User: What is the target, and where does the binder sit?

Model: It is 5-formyltetrahydrofolate cyclo-ligase, a folate-metabolism enzyme, from a Nitrospirota bacterium. The site spans helices, strands and loops, mixing aromatic and charged side chains.

User: The target sequence is: MTGDIDIKERKKRLRKEIIDKRNNLSITERFDASKRIKDTLYSLPEFKDAKRVHFFVSFGSEVITSEMIKDAIKMGKSVVVPFVDREKKELRLSEIKDFFKELEAGYWGILEPKKEYRREASIDDVDLMVMPGVAFDEKGHRLGYGMAFYDKLLSSRKRNMPLIAIAFDMQVVDDVPCERHDILIDKVVTEKRVIDVKEGLKAKG

The starting nanobody is: DVQLQASGGGSVQAGGSLRLSCVASQNLLGLMSVGWYRQVPGSQRERVALIFGYVEEYAGSVEGRFTISRDNAKNSIYLQMNNLKPEDSAVYYCRAAFLGDYWGQGTQVTVSS

The two are predicted to dock like this:
């Protein structure tokens, strides 16, 4: 009981700290960093080999994914994006083929597939998950926005696929407060580096 | 809830310019995805411009001519429309989405040949 309250409070404080810092990036810094992250992500074998890629559609001050999504579609990749099933309180996935035409701001203000363009996809058909989050550490821990949507979605999968987070480098911290059920990230791509969690553990071990 | 008040429509000759405004009742626009839509009678409403986060997107038919902007200090969303064409004639609606879906009442734009 007391330990659960402590972890929740530490998560809350870390979310506020990182979001405040992320909000302070200038427009130029944000766009330049997002482009570097895109170029690095696109160079990875996990991206090159993937036929179906999940991208989150960025919200607020997140790493910008719109050009990543548009260019992946143009390359002929199958791009899936999430939408929220508000009744079941879970994420579902849909393929999109045209960013501007098929996405619309939903209840949360996040762009989601319009109902008439929904092509529902299973998590088990995704070759690469490009993951969002507030904070990450080099051990693969991820701090989300507090609704556990991705943790729930990923827990239902019947096979593993690479989980690659994209984040601004200032979102990488020493230790993310974590719980036993939290999903671990395989790599974190920032504008400054690629953190390979398995290689990082070996190097530090 | 957020209420949106649209204004700035009117009549203009082809090649002219208009600036639409949309004022929100609460200082929450910075948290919202916002856009401008238009509708010609008998047709479906179509989105012409969108801001989400720090990104602007435009319909192909207006790209390079229309500019969407947001001034959070004034709780306002704008659409600058340049080089207007008769096919731009429509009722224009602003929209904001965050914990709900909010629409302005519409403002008529009429572009004569």
């Amino acid at each position: 009981m007391t330990g659960d309250i402590d972890i929740k409070e530490r998560k809350k404080r870390l979310r506020k700290e990182i979001i405040d810092k992320r909000n302070n990036l200038s427009i130029t810094e944000r766009f330049d960093a997002s482009k570097r992250i895109k170029d690095t992500l696109y160079s990875l074998p996990e991206f090159k080999d993937a036929k179906r890629v999940h991208f989150f559609v960025s919200f607020g001050s997140e790493v910008i994914t719109s050009e990543m999504i548009k260019d992946a579609i143009k390359m002929g990749k199958s791009v899936v994006v999430p939408f929220v099933d508000r009744e079941k309180k879970e994420l579902r996935l849909s393929e999109i083929k045209d960013f501007f035409k098929e996405l619309e701001a939903g209840y949360w203000g996040i762009l989601e597939p319009k109902k008439e363009y929904r092509r529902e996809a299973s998590i088990d058909d995704v070759d690469l998950m490009v993951m969002p989050g507030v904070a990450f550490d080099e051990k693969g821990h991820r701090l989300g926005y507090g609704m556990a949507f991705y943790d729930k979605l990923l827990s239902s999968r019947k096979r593993n696929m690479p989980l690659i987070a994209i984040a601004f480098d200032m979102q990488v911290v020493d230790d993310v407060p974590c719980e036993r059920h939290d999903i671990l990230i395989d790599k974190v791509v920032t504008e400054k580096r690629v953190i390979d969690v398995k290689e990082g553990l070996k190097a530090k071990g | 809830d957020v209420q949106l008040q649209a204004s700035g429509g009117g009549s203009v000759q082809a090649g002219g310019s208009l600036r639409l405004s949309c004022v929100a009742s609460q200082n929450l626009l910075g948290l919202m995805s916002v856009g401008w839509y238009r509708q010609v009678p008998g047709s479906q409403r179509e989105r012409v411009a969108l801001i989400f986060g720090y990104v602007e997107e435009y319909a192909g038919s207006v790209e390079g001519r229309f500019t969407i902007s947001r001034d959070n200090a004034k709780n306002s969303i704008y659409l600058q429309m340049n080089n207007l064409k008769p096919e731009d004639s429509a009722v224009y609606y602003c929209r904001a989405a965050f914990l709900g879906d909010y629409w302005g009442q519409g403002t008529q734009v009429t572009v004569s040949s």

How are changes judged?

Model: Every structure and outcome comes from computational prediction, with no laboratory measurement. Each candidate is compared with the reference, the best design so far. Numbering is sequential, without an antibody scheme. Binder residues are spelled out, and target residues take three-letter names.

User: What about glycine 53 to alanine in CDR2, with phenylalanine 98 to glycine in CDR3?

Model: Glycine 53 grazes the target's Gly60, and phenylalanine 98 rests on Trp108. Predicted affinity is far lower, with no reliable pose. Losing the ring may matter in this setting, but the changes aren't separated.

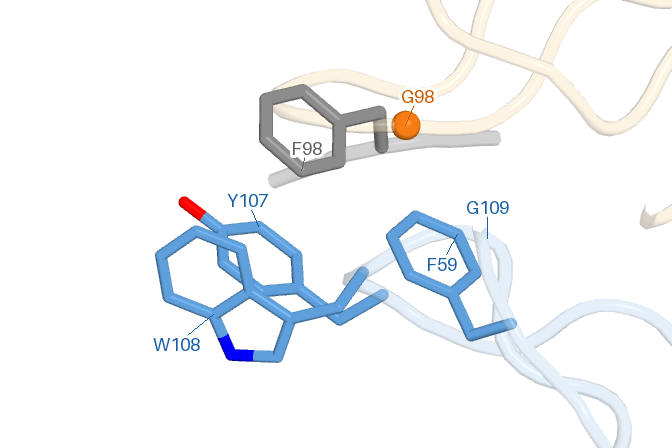
Phenylalanine 98 to glycine near Trp108, with old side chains gray, new ones orange and target residues blue. Throughout, dashed lines are the polar contacts of just the one model drawn; a bond that most other predictions lack is treated as absent in the text.

User: And serine 33 to threonine in CDR1, with glycine 53 to alanine?

Model: Serine 33 hydrogen-bonds to Gly109's backbone, while glycine 53 skims Gly60. Predicted affinity is higher, making this the reference. Threonine keeps the bond and meets Ala105, and alanine nestles against Ser58 and Phe59. Each added methyl plausibly fills a small gap.

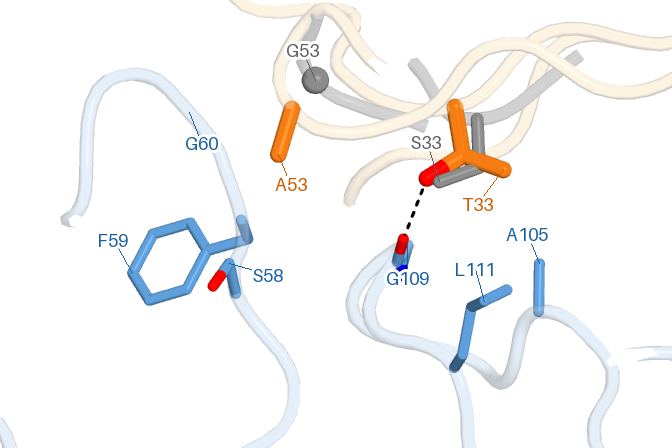
Serine 33 to threonine and glycine 53 to alanine, with Ser58, Phe59, Ala105 and Gly109.

User: Tyrosine 58 to leucine, plus arginine 95 to leucine?

Model: The tyrosine brushes Phe100. The arginine, in CDR3, salt-bridges Glu104 and bonds to Ala105's backbone. Predicted affinity falls sharply, and no placement is convincing. Leucine can make neither polar link, a likely cost.

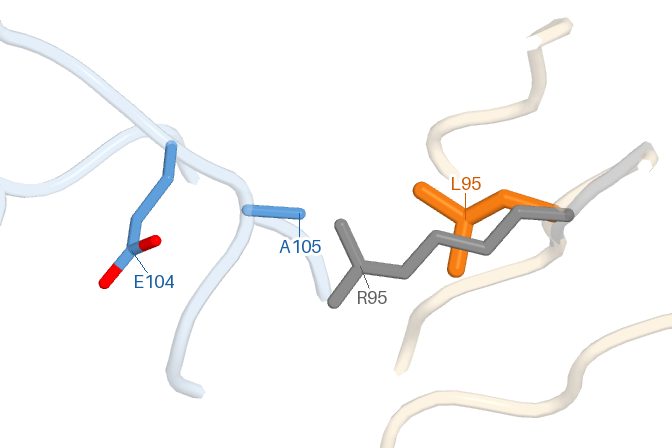
Arginine 95 to leucine beside Glu104 and Ala105.

User: Methionine 32 to glutamine, with alanine 53 to glycine?

Model: The methionine has no stable contact, and the alanine touches Ser58 and Phe59. This candidate's predicted affinity is lower. Glutamine hardly reaches Phe59, glycine only grazes Gly60, and CDR3 loses two backbone bonds to Tyr107. The missing methyl may contribute.

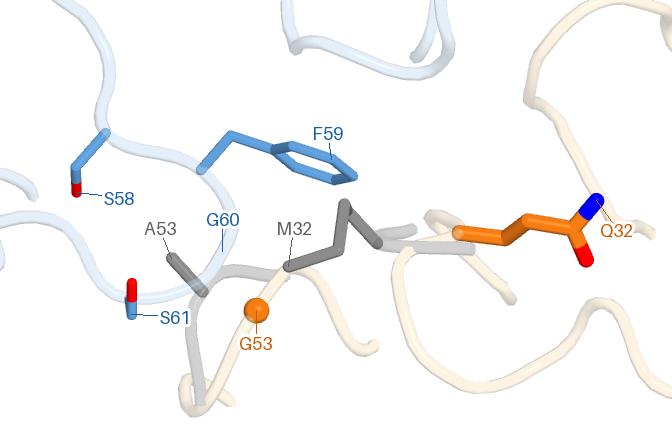
Alanine 53 to glycine and methionine 32 to glutamine, near Ser58, Phe59 and Gly60.

User: Phenylalanine 52 to arginine, tyrosine 54 to serine and arginine 95 to leucine?

Model: In CDR2, the phenylalanine contacts Ser66, Phe99 and Leu111, and the tyrosine Arg30, Gly60 and Ser61. Arginine 95 holds Glu104. Predicted affinity is much lower, without a dependable pose. Putting charge on a greasy patch and losing the salt bridge could both hurt.

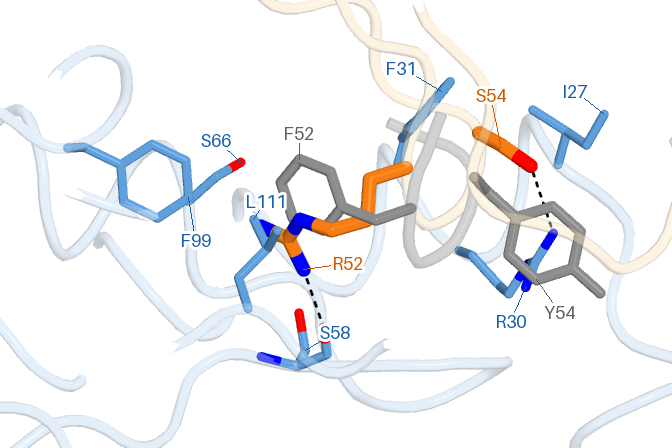
Phenylalanine 52 to arginine and tyrosine 54 to serine, with Arg30, Phe99 and Leu111.

User: Leucine 50 to isoleucine, phenylalanine 52 to proline and tyrosine 54 to arginine?

Model: Positions 50 and 52 share Leu111, while 54 lies against Arg30. Predicted affinity drops steeply, and the pose is uncertain. Proline might distort CDR2, and arginine could repel Arg30.

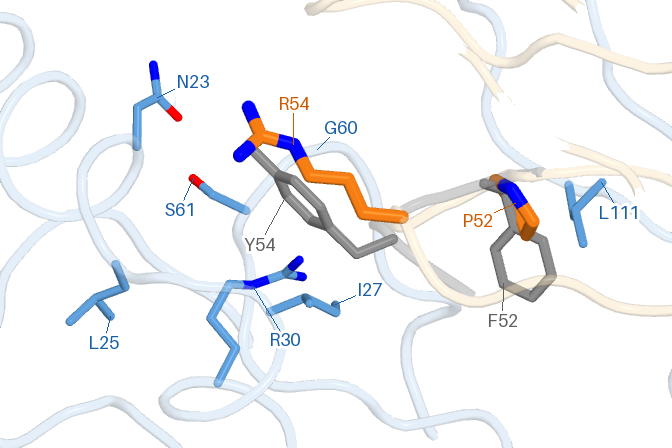
Tyrosine 54 to arginine and phenylalanine 52 to proline, near Arg30 and Leu111.

User: Tyrosine 54 to glycine, with leucine 99 to proline?

Model: The tyrosine leans on Arg30. The leucine, in CDR3, contacts Tyr107 and Trp108 and bonds backbone to backbone with Tyr107. The result is far lower predicted affinity and no trustworthy pose, so contacts can't explain it.

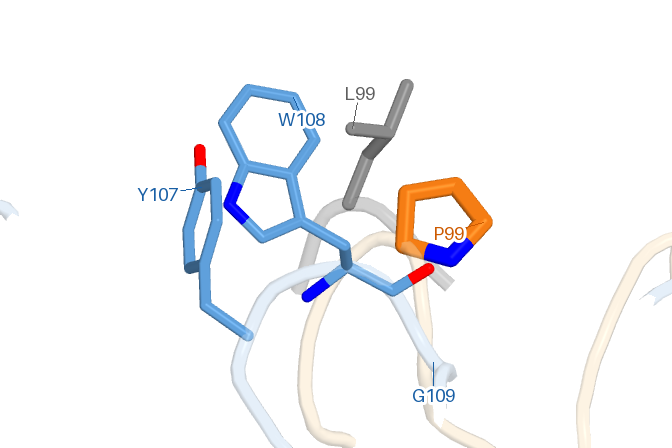
Leucine 99 to proline, laid onto the earlier design's pose, beside Tyr107 and Trp108.

User: Methionine 32 to asparagine, phenylalanine 98 to glycine and leucine 99 to proline?

Model: The methionine lacks a steady partner, the phenylalanine now only skims Tyr107 through Gly109, and the leucine holds Tyr107 and Trp108. Predicted affinity is higher, and all three enter the reference.

Asparagine meets Phe59 and bonds to Trp108's backbone, glycine makes a backbone bond with Gly109, and proline rests on Trp108. The Tyr107 bonds disappear, while tyrosine 54 gains one to Arg30. Flexible glycine beside rigid proline may reshape CDR3. Each appeared in a losing candidate, so context seems important.

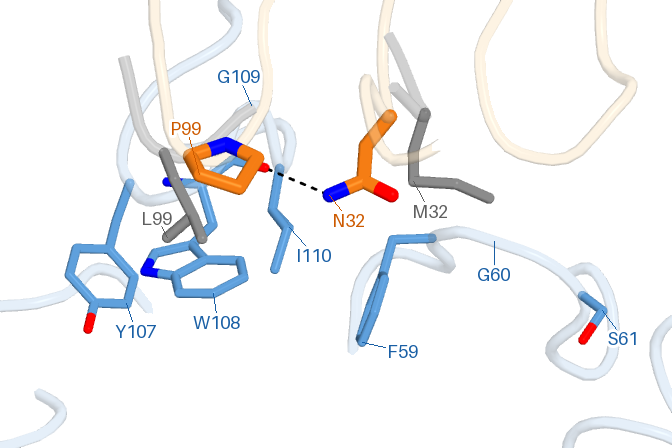
Methionine 32 to asparagine and leucine 99 to proline, with Phe59, Trp108 and Gly109.

User: Phenylalanine 52 to tryptophan, glutamate 57 to histidine and tyrosine 58 to arginine?

Model: The phenylalanine covers Ser66, Phe99 and Leu111, the glutamate salt-bridges Lys70, and the tyrosine grazes Phe100. Predicted affinity ends up much lower. Tryptophan reaches further, to Val57 and Ser58, histidine hydrogen-bonds to Lys70, and arginine still only grazes Phe100. Leucine 50 shifts off Leu111, perhaps through crowding.

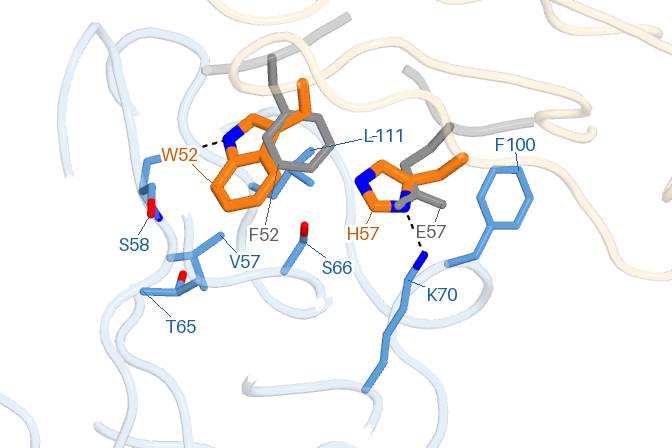
Phenylalanine 52 to tryptophan and glutamate 57 to histidine, near Ser58, Lys70 and Leu111.

User: Tyrosine 54 to glycine, glutamate 56 to alanine and proline 99 to lysine?

Model: The tyrosine bonds to Arg30, the glutamate has no regular contact, and the proline touches Trp108. Predicted affinity is about the same, so the reference stays. Neither the new alanine nor lysine finds a partner, and asparagine 32 loses contacts. Alanine 53's backbone now bonds to Arg30, possibly compensating for the tyrosine.

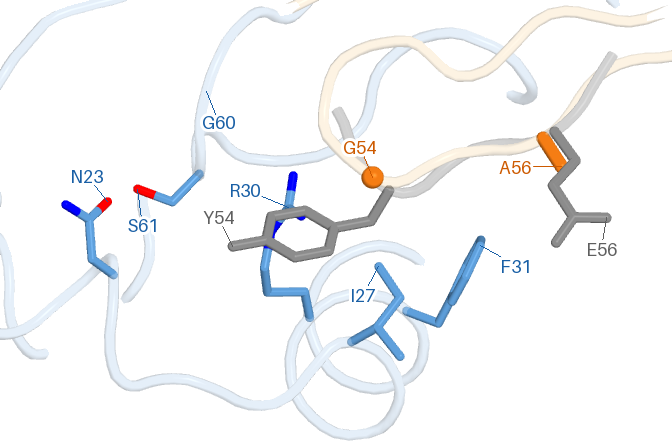
Tyrosine 54 to glycine and glutamate 56 to alanine, near Ile27 and Arg30.

User: Tyrosine 54 to glutamine, with glycine 98 to tyrosine?

Model: The tyrosine engages Arg30 and Ser61, and the glycine bonds to Gly109. Predicted affinity is far lower, with no credible pose. A ring at 98 may not fit the loop's new arrangement, though glutamine could also be responsible.

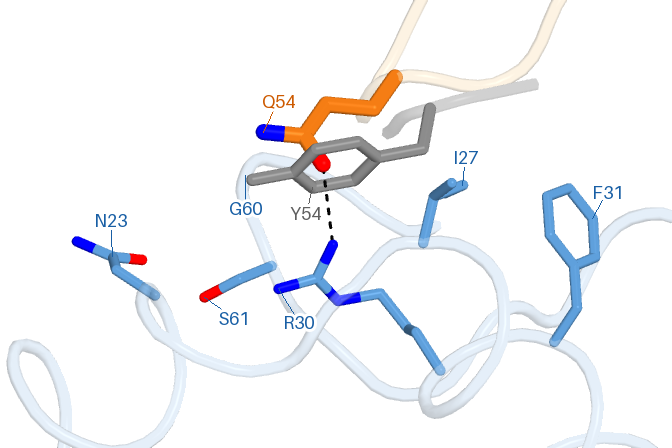
Tyrosine 54 to glutamine near Arg30 and Ser61.

User: Leucine 29 to alanine, with phenylalanine 52 to alanine?

Model: The CDR1 leucine makes no lasting contact, while the phenylalanine spans Ser66, Phe99 and Leu111. Predicted affinity comes out higher, and both changes join the reference. Alanine 29 stays clear of the target, and alanine 52 touches only Leu111. Asparagine 32 trades its Trp108 bond for the backbones of Gly60 and Gly109, and glutamate 57 reaches Phe99. Less bulk may let the loops settle, though neither change is tested alone.

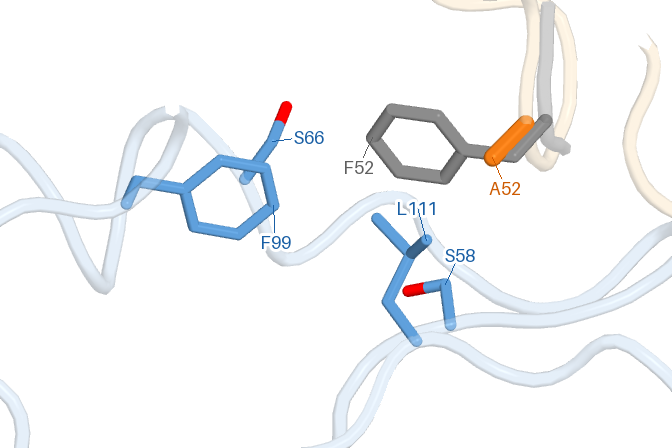
Phenylalanine 52 to alanine, with Ser66, Phe99 and Leu111.

User: Glycine 30 to isoleucine, tyrosine 54 to glycine and glutamate 57 to tyrosine?

Model: Glycine 30 has no steady contact, the tyrosine touches Arg30, Phe31 and Ser61, and the glutamate pairs with Lys70. Predicted affinity is essentially unchanged, leaving the reference in place. Isoleucine finds no partner, but tyrosine 57 bonds to Ser66 and lies against Phe99 and Phe100, and alanine 53's backbone picks up Arg30. These gains may offset the losses.

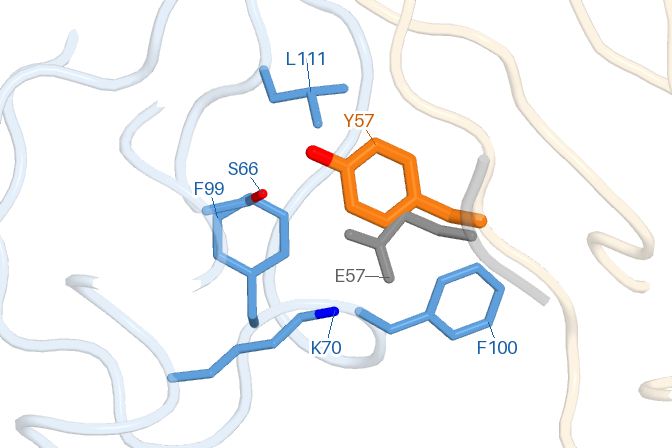
Glutamate 57 to tyrosine among Ser66, Lys70, Phe99 and Phe100.

User: Threonine 33 to histidine, with arginine 95 to aspartate?

Model: Both contact Ala105, with threonine also bonding to Gly109 and arginine to Glu104. Predicted affinity plunges, and no pose is reliable. Aspartate would probably repel Glu104, and histidine may be too bulky.

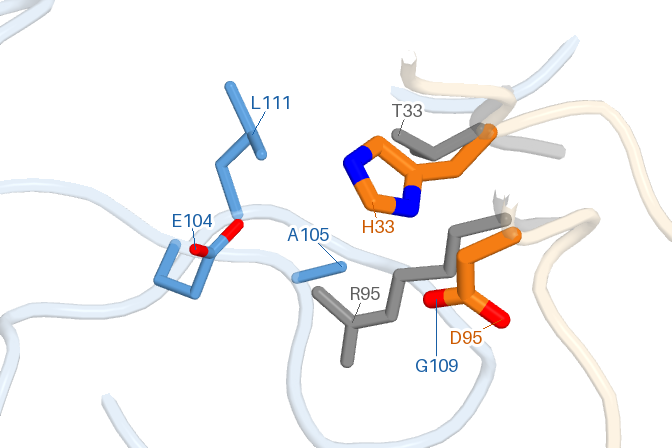
Threonine 33 to histidine and arginine 95 to aspartate, laid onto the earlier design's pose, near Glu104 and Gly109.

User: Threonine 33 to tryptophan, tyrosine 54 to glutamate and proline 99 to arginine?

Model: These currently engage Gly109, Arg30 and Trp108, respectively. Predicted affinity is much lower. Glutamate salt-bridges Arg30 and tryptophan contacts Ala105 and Leu111, but arginine scarcely reaches Trp108. Positions 32 and 33 lose their bonds to the target backbone, suggesting tryptophan displaces CDR1.

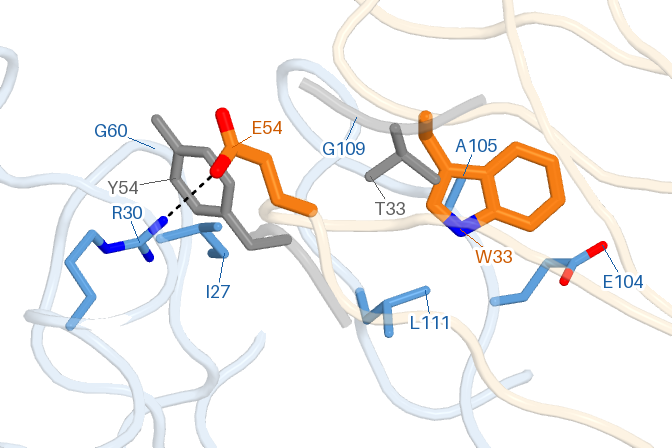
Tyrosine 54 to glutamate and threonine 33 to tryptophan, with Arg30, Ala105 and Leu111.

User: Alanine 53 to lysine, with arginine 95 to lysine?

Model: The alanine sits against Ser58 and Phe59, and the arginine links Glu104 and Ala105. A large fall in predicted affinity follows, with no clear pose. Lysine may overfill position 53, and at 95 it keeps the charge but lacks arginine's forked bonding group.

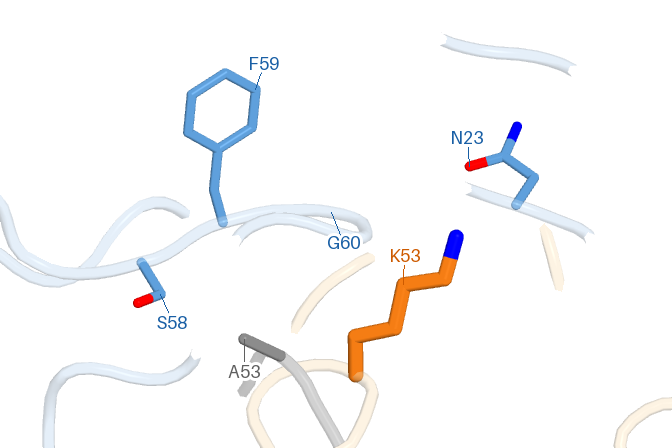
Alanine 53 to lysine near Ser58 and Phe59.

User: Tyrosine 54 to glycine, with glutamate 57 to tyrosine?

Model: Their partners include Arg30 and Lys70, respectively. Predicted affinity holds about level, and the reference stands. Again tyrosine 57 engages Ser66, Phe99 and Phe100, and alanine 53 bonds to Arg30. The earlier isoleucine 30 evidently made little difference.

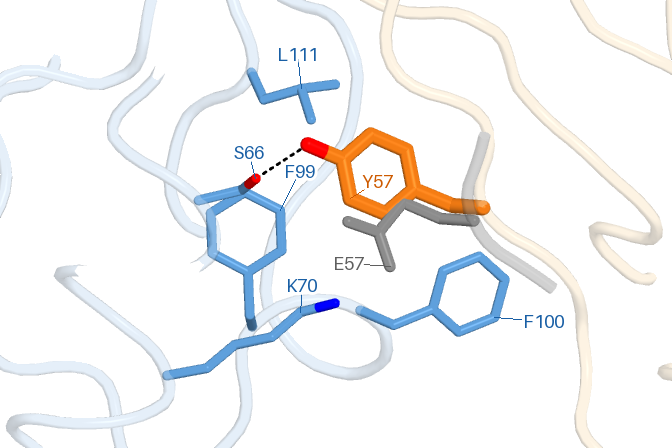
Glutamate 57 to tyrosine beside Ser66, Phe99 and Phe100.

User: Which design is best overall?

Model: The one carrying alanines 29, 52 and 53, asparagine 32, threonine 33, glycine 98 and proline 99. Its predicted affinity is far higher than the start's, with a confidently modelled interface.

Its sequence is: DVQLQASGGGSVQAGGSLRLSCVASQNLAGLNTVGWYRQVPGSQRERVALIAAYVEEYAGSVEGRFTISRDNAKNSIYLQMNNLKPEDSAVYYCRAAGPGDYWGQGTQVTVSS

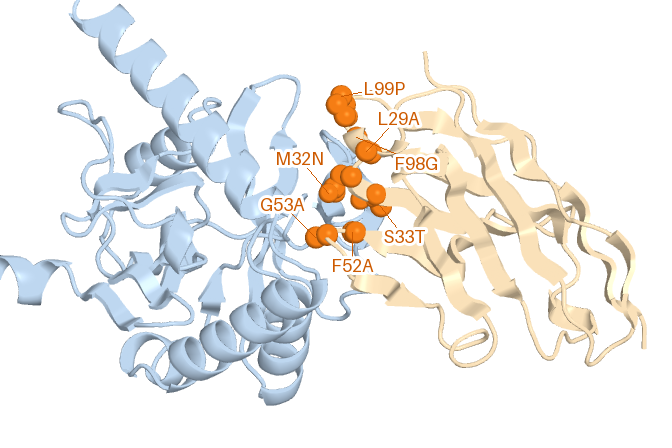
The final complex, target pale blue and binder pale orange, with side chains that differ from the start as orange spheres.

User: What does this target want from a binder?

Model: The predictions favor arginine 95 at Glu104, alongside the untested framework contacts from tyrosine 37 and arginine 47. They favor compact polar residues at 32 and 33 that bond to the target backbone, alanines at 52 and 53 against Leu111 and Phe59, and glycine 98 with proline 99 at Gly109 and Trp108. Tyrosine 54 and glutamate 57 suit Arg30 and Lys70, though glycine and tyrosine together do about as well.

They disfavor replacing arginine 95, enlarging 33, 52 or 53, and restoring a ring at 98. All of that comes from combined changes, so individual contributions remain inferences.